# Designing a minibinder against a DUF2808 protein

A phenylalanine on a helix near the target's N-terminus marks one end of this binding site, which extends across to a group of strands. The target is a DUF2808 domain-containing protein from Cyanophyceae, possibly just one domain of it, and the binder is an 89-residue miniprotein.

Target sequence: MKKTLFLAFVLTATTGLFVPNSHASANENGTLPYISANNSFPPTRADIVRHTFEISNPNNSKQISQIMIQVPEVVKWSNKTKDVVVTDKSGKKVNANVSIKDQNIELNFPESIAPGSELEIDIKNIERVTQGNGPVYRLFAKFDPNSTPMSIGIARFRLY

Starting binder: MKVYYLFEKKLKREDGSFVEIELDYYPEIGELLVYAFFYKNEKLTKMKGGMMLRIPREDFEEVLKQAEGIKNEELKKLFKEGIKEAIKQ

This is the structural model for those sequences.
Amino acid sequence: MKKTLFLAFVLTATTGLFVPNSHASANENGTLPYISANNSFPPTRADIVRHTFEISNPNNSKQISQIMIQVPEVVKWSNKTKDVVVTDKSGKKVNANVSIKDQNIELNFPESIAPGSELEIDIKNIERVTQGNGPVYRLFAKFDPNSTPMSIGIARFRLY
Amino acid sequence: MKVYYLFEKKLKREDGSFVEIELDYYPEIGELLVYAFFYKNEKLTKMKGGMMLRIPREDFEEVLKQAEGIKNEELKKLFKEGIKEAIKQ
Repeated sequence: MKKTLFLAFVLTATTGLFVPNSHASANENGTLPYISANNSFPPTRADIVRHTFEISNPNNSKQISQIMIQVPEVVKWSNKTKDVVVTDKSGKKVNANVSIKDQNIELNFPESIAPGSELEIDIKNIERVTQGNGPVYRLFAKFDPNSTPMSIGIARFRLY
Repeated sequence: MKVYYLFEKKLKREDGSFVEIELDYYPEIGELLVYAFFYKNEKLTKMKGGMMLRIPREDFEEVLKQAEGIKNEELKKLFKEGIKEAIKQ
């Protein structure tokens, strides 16, 4: 790691000189996938919501074969694969083989996700969380199905 | 996958906006992850963005040294304690 990168990260986070519009990775020159946004819909006190994750695979990255979402225990939802939907930037459905085990959602892409692509992943039929500091999901990706997963970020959702 | 949640801290930034900083350790990957989530308000309800820093194990000692340069004393202490804990793991 460059000698000043960590300290520069903390300085940027604490001073207010810059506010990133997305979940950017500070230690990459745009070469790894990342979470660019997350939202809860509807943004109200509705009893049932969906949680959405926008994922960016930058231009100088590699093909993504898998995305894994670690669902926090506080989130109660259907746990049905039909309630996990992946769409591209134009809103077209992306083919993904979805499996769910315990608190992990695994998305395997028969047609891998090219560099320069953006995805939206929706988890539907979630009971609105009313206690705690808001649920935090942890997301991972693999370029090669046999590799160790890499973290692509976390997503915290607000309580309503 | 195993994760150790080392700390989470909400801070008011110098411009009056808010940030939540989180340090996580993933032993199976061998990395520390530093997150910053930015908000307009104290209740953390209007998220404006975020940043992530990935720290591989070979950099833990260097990052611990860099933490001495953090101005906010409470944040400095949290990072030092968290990075030391990850080094022990």

All structures and effects here come from computation, not from experiment. Each candidate is built on the baseline, the best design so far, and compared with it.

## 1. E14→L

Problem: What does E14→L, in a binder loop, do to binding?

Solution: Predicted binding is essentially unchanged. Glutamate rests against target T15, and leucine keeps that contact while adding a backbone hydrogen bond to it. The position seems not to need a charge. The baseline stays.

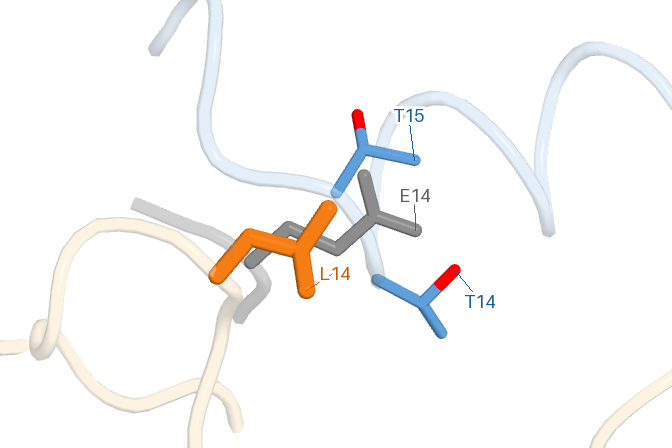
E14→L near target T14 and T15, with the old side chain gray, the new one orange and target residues blue. Throughout, dashed lines are the polar contacts of just the one model drawn; the description keeps to bonds found in a majority of the models.

## 2. V34→L/Y35→A/M52→Y/V63→A

Problem: How does the binder respond to V34→L/Y35→A/M52→Y/V63→A, spread over strands 3 and 4 and helix 1?

Solution: The set is computed to be neutral and is not kept. Binder L34 reaches target F6 as well as F9, and Y52 trades target A24, A26 and I152 for the E28–L32 stretch and M150. However, binder A35 gives up the hydrogen bond to target S151, and A63 loses target M1. Gains and losses may cancel.

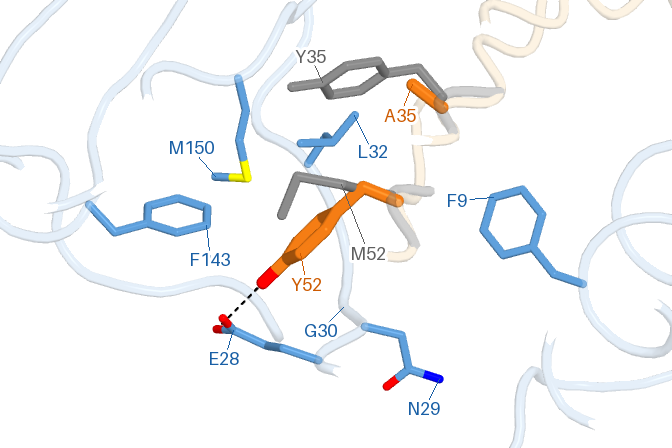
M52→Y and Y35→A near target F9, E28, G30, L32 and M150, with the old binder laid onto the new pose.

## 3. Q66→R

Problem: What follows from Q66→R in binder helix 1?

Solution: It is predicted to impair binding and is dropped. Glutamine hydrogen-bonds to the backbone of target K3 and lies against F6, whereas the arginine candidate cannot be placed reliably. A positive charge may be unwelcome near target K2 and K3.

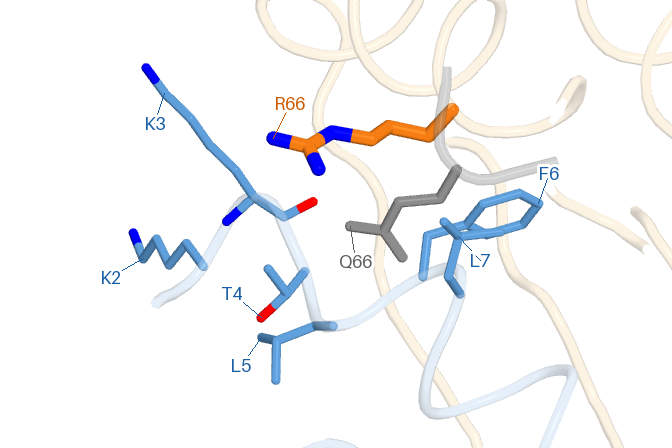
Q66→R beside target residues K2 through L7.

## 4. M51→L

Problem: How does M51→L, on binder strand 4, fare?

Solution: This substitution is predicted to improve binding and enters the baseline. Both side chains touch target F9 and T12, but leucine exchanges A13 and P20 for A24 and A26. Binder L33 also gains target I154, and Y35 hydrogen-bonds to target H23. The branched side chain may seat this particular pose better.

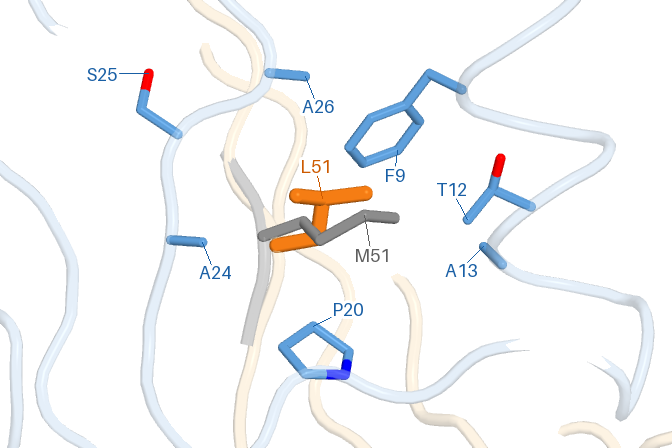
M51→L among target F9, T12, A13, P20, A24 and A26.

## 5. I83→V

Problem: Does I83→V, which removes a carbon in binder helix 2, matter?

Solution: It is computed to be unfavorable, so I83 stays. Isoleucine only grazes target F6, and valine makes no lasting contact. Despite gains elsewhere, the salt bridge from binder E22 to target R156 disappears, along with the new L33 and Y35 contacts. The effect is probably indirect, through the binder's own packing.

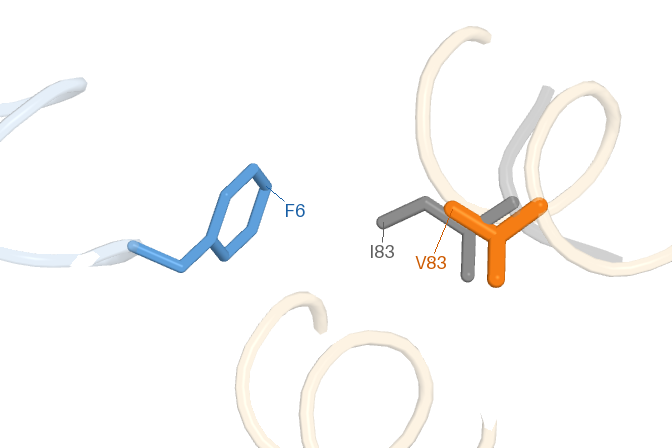
I83→V near target F6.

## 6. L33→A/V34→Q/K48→Y/L51→G

Problem: What is expected from L33→A/V34→Q/K48→Y/L51→G on binder strands 3 and 4?

Solution: The combination is predicted to diminish binding sharply and is discarded. No dependable pose emerges. In the baseline, binder V34 and L51 both cover target F9, L33 meets S151 and I154, and K48 meets V19. Stripping nonpolar surface from around F9 is a plausible cause, though no substitution is isolated.

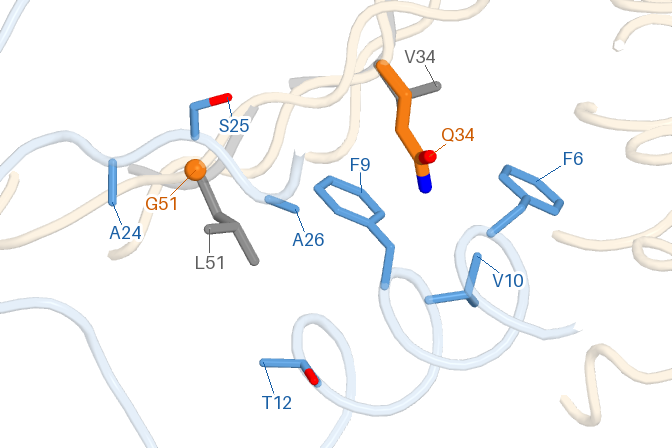
L51→G and V34→Q near target F6, F9, T12 and A24, with the candidate laid onto the earlier pose.

## 7. L11→V

Problem: What happens with L11→V on binder strand 1?

Solution: The shorter side chain is predicted to impair binding, and L11 remains. Either residue only brushes target T14, so local contacts do not explain the result. Farther away, binder F38 loses target V19, and L53 and I55 lose target M1.

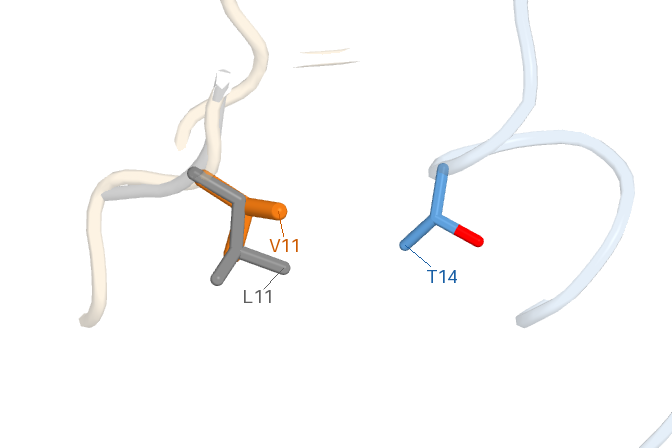
L11→V beside target T14.

## 8. M52→E

Problem: What is the effect of M52→E on binder strand 4?

Solution: It is predicted to boost binding and joins the baseline. Methionine lies against target S25 and I152, with backbone hydrogen bonds to A24 and A26. With glutamate the pose shifts, and the side chain forms a salt bridge to target R138 while resting on I154. Binder V34 gains target F6, while binder M1 loses its contacts. The charge pair likely anchors the new arrangement.

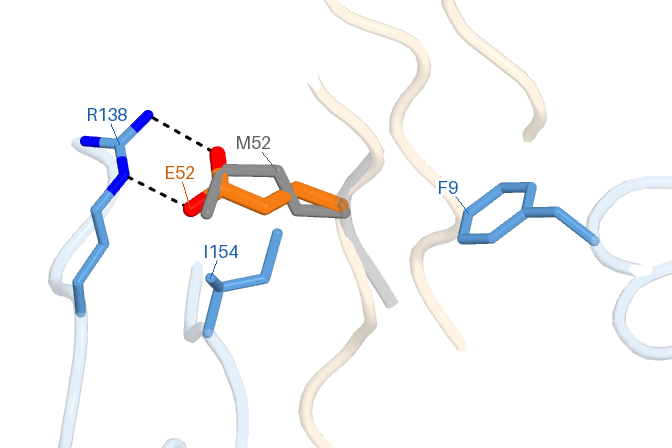
M52→E near target F9, R138 and I154, with the old binder laid onto the new pose.

## 9. D15→E

Problem: Does lengthening an acidic loop residue of the binder, D15→E, change anything?

Solution: The computed effect is negligible, and D15 stays. Contact with target G16 gives way to a backbone hydrogen bond with T15, and binder E14 forms one with target T14. As in candidate 1, extra backbone bonding in this loop brings no evident benefit.

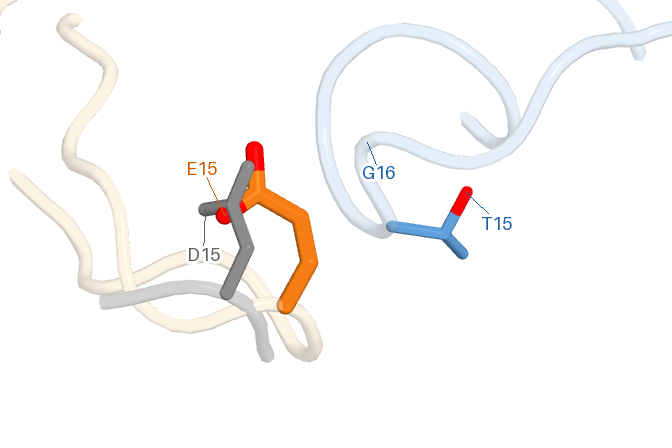
D15→E near target T15 and G16.

## 10. K43→P/A67→I/F79→K

Problem: How does K43→P/A67→I/F79→K, affecting a loop and both helices of the binder, turn out?

Solution: Together these are computed to be unfavorable and are set aside. Binder F79 lies against target F6 and V10, while lysine holds neither. Binder position 67 loses its faint touch on F6, and position 43 remains out of contact. The pose shifts, and binder V34 also loses F6. Uncovering this greasy helix face may be the cost.

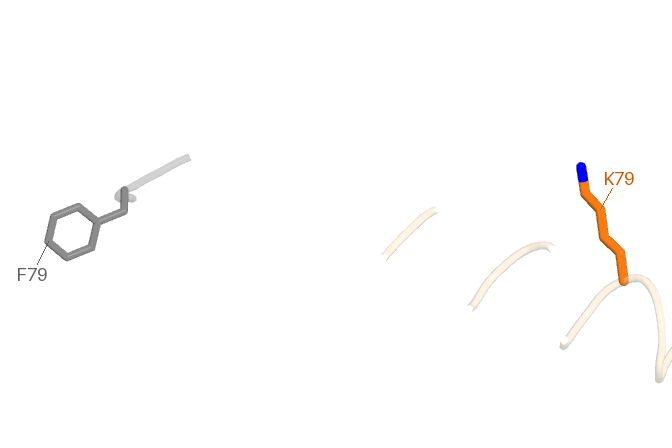
F79→K, with the old binder laid onto the new pose and no target residue close enough to draw.

## 11. E52→K

Problem: What does the charge reversal E52→K do on binder strand 4?

Solution: It is predicted to impair binding severely, so E52 is retained. The baseline's glutamate pairs with target R138 and touches I154, but lysine yields no credible pose. Replacing attraction to the arginine with repulsion is the likely reason.

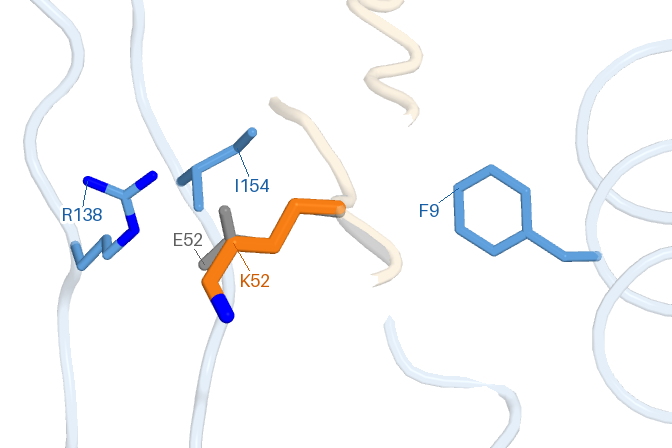
E52→K near target F9, R138 and I154, with the candidate laid onto the earlier pose.

## 12. K9→H/G30→D/L51→M

Problem: What comes of K9→H/G30→D/L51→M on binder strands 1, 3 and 4?

Solution: The trio is predicted to improve binding and becomes the baseline. Binder positions 9 and 30 have no stable target contact before or after. L51 now touches only target F9, whereas methionine also reaches T12, A13 and A24. This reverses candidate 4, perhaps because the shifted pose suits a longer, flexible side chain, but the other substitutions may contribute.

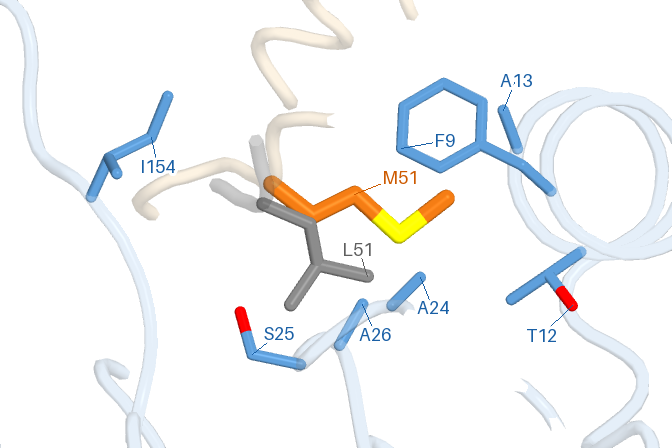
L51→M among target F9, T12, A13, A24 and I154.

## 13. I29→M

Problem: Is I29→M, in a binder loop, consequential?

Solution: Binding is predicted to stay about level, and I29 is kept. Although it touches target F140 in the starting design, neither it nor methionine holds a contact in the current pose, which probably explains the indifference.

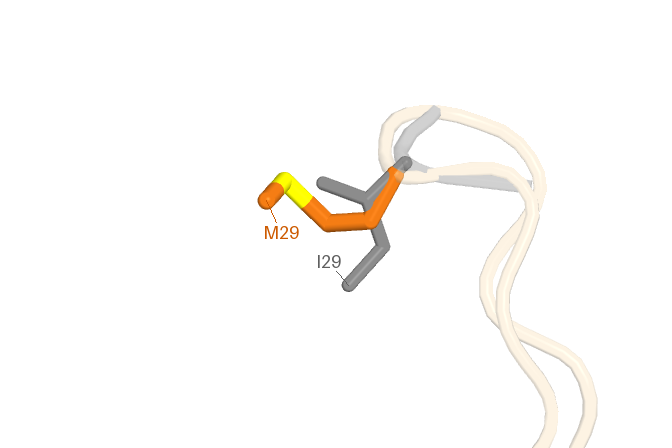
I29→M, with no target residue near enough to be shown.

## 14. E20→D

Problem: How does the shorter acid of E20→D perform on binder strand 2?

Solution: The swap is computed to make little difference and is not adopted. Both acids form a salt bridge with target R156, suggesting that either length will serve. Binder Y5 loses target N133, and Q66 a hydrogen bond to target F6's backbone, at no apparent cost.

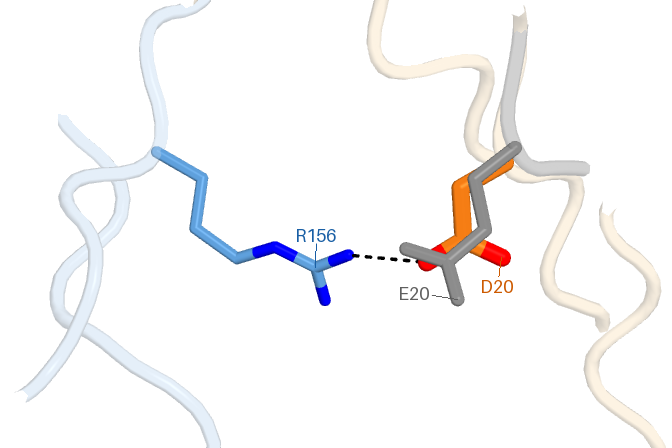
E20→D beside target R156.

## 15. A36→V/A67→G/I70→F/F79→Y

Problem: What results from A36→V/A67→G/I70→F/F79→Y, across the binder's strand 3, helices and a loop?

Solution: These substitutions are predicted to diminish binding and are not carried forward. Binder V36 adds target A13, F70 adds L7, Y79 keeps F6 and V10, and position 67 still skims F6. Yet binder R13 loses target T14 and its hydrogen bond to T12's backbone, and E14 loses T15. Added bulk may displace the target helix, or glycine may loosen the binder's own.

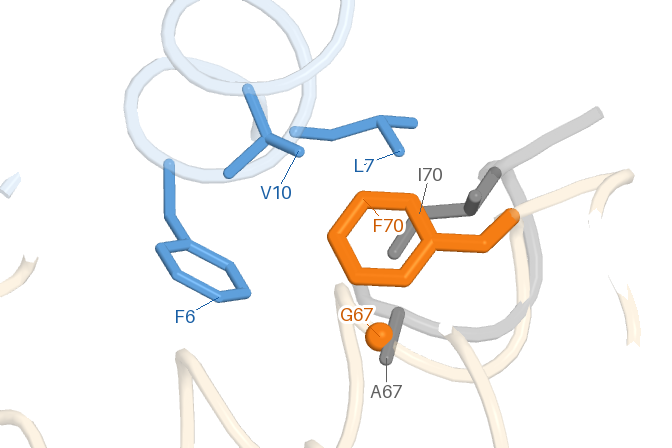
I70→F and A67→G near target F6, L7 and V10.

## 16. M51→W/E52→Y/V63→L

Problem: How do the larger side chains of M51→W/E52→Y/V63→L fare in binder strand 4 and helix 1?

Solution: The set is computed to be strongly unfavorable, leaving the baseline intact. Binder W51 trades target A24 for S22 and H23, and L63 adds target M1. Y52 still touches target R138 and I154 but cannot form the salt bridge. That loss fits candidates 8 and 11, though tryptophan's bulk may also matter.

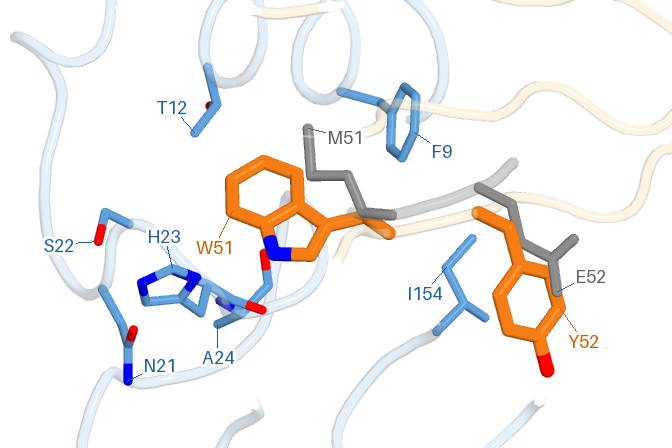
M51→W and E52→Y near target F9, T12, S22, H23 and I154.

## 17. Y5→P/L33→I/K43→E/Q66→E

Problem: What does Y5→P/L33→I/K43→E/Q66→E do, in binder strands 1 and 3, a loop and helix 1?

Solution: The combination is predicted to boost binding and is adopted. Binder E66 keeps glutamine's hydrogen bond to target L7's backbone, while giving up F6 to touch and hydrogen-bond with T4, which binder E62 also reaches. Binder P5 loses target N133, I33 loses a glancing contact with R138, and position 43 stays clear. An acid near the target's lysines would fit the opposite result with Q66→R, but it is not tested alone.

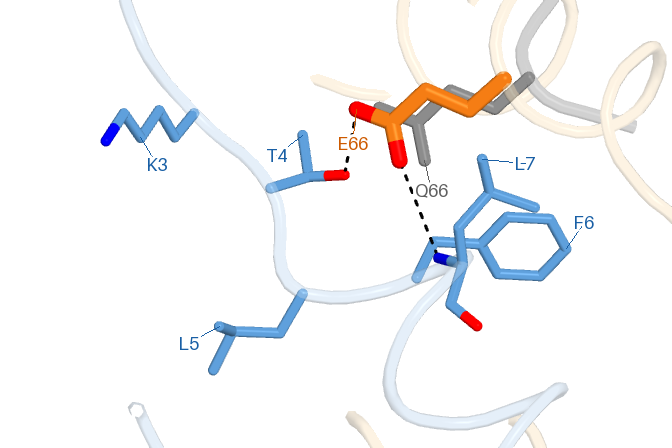
Q66→E beside target K3, T4, L5, F6 and L7.

## What this target wants

Candidate 17 is the best design overall, with a confidently modelled interface and predicted binding far better than the start. It carries Y5→P/K9→H/G30→D/L33→I/K43→E/M52→E/Q66→E.

Final binder: MKVYPLFEHKLKREDGSFVEIELDYYPEIDELIVYAFFYKNEELTKMKGGMELRIPREDFEEVLKEAEGIKNEELKKLFKEGIKEAIKQ

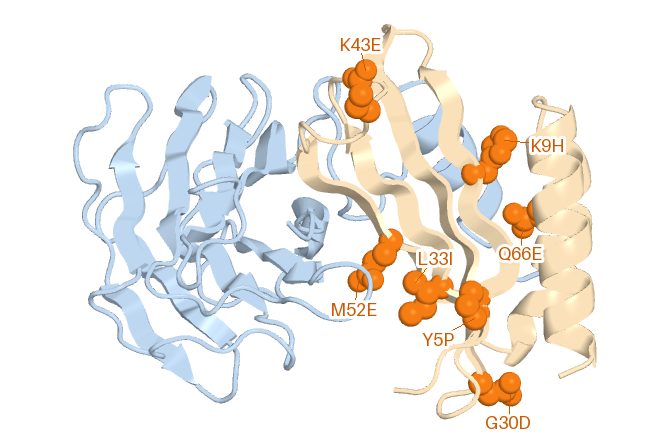
The final complex, with the target pale blue, the binder pale orange and side chains that differ from the start as orange spheres.

The predictions favor acids facing the target's positive charges. The clearest case is binder E52 against target R138. Binder E20 and E22 pair with target R156, with aspartate also serving at 20. Binder E58 and D59 pair with target K2, and E66 hydrogen-bonds to nearby T4.

They also favor nonpolar cover for the target helix. Binder V34, A36, M51 and L53 surround target F9, while V63, I70 and F79 cover F6. Position 51 takes a medium-sized hydrophobic residue, leucine or methionine, apparently depending on the pose. Binder Y35 and F37 rest on target I154.

The predictions argue against positive charge at binder positions 52 and 66, and against trimming L11 or I83, even though these make little target contact. Less certainly, because they appear only in combinations, they disfavor glycine or tryptophan at 51, tyrosine in place of E52, glutamine at 34 and lysine at 79.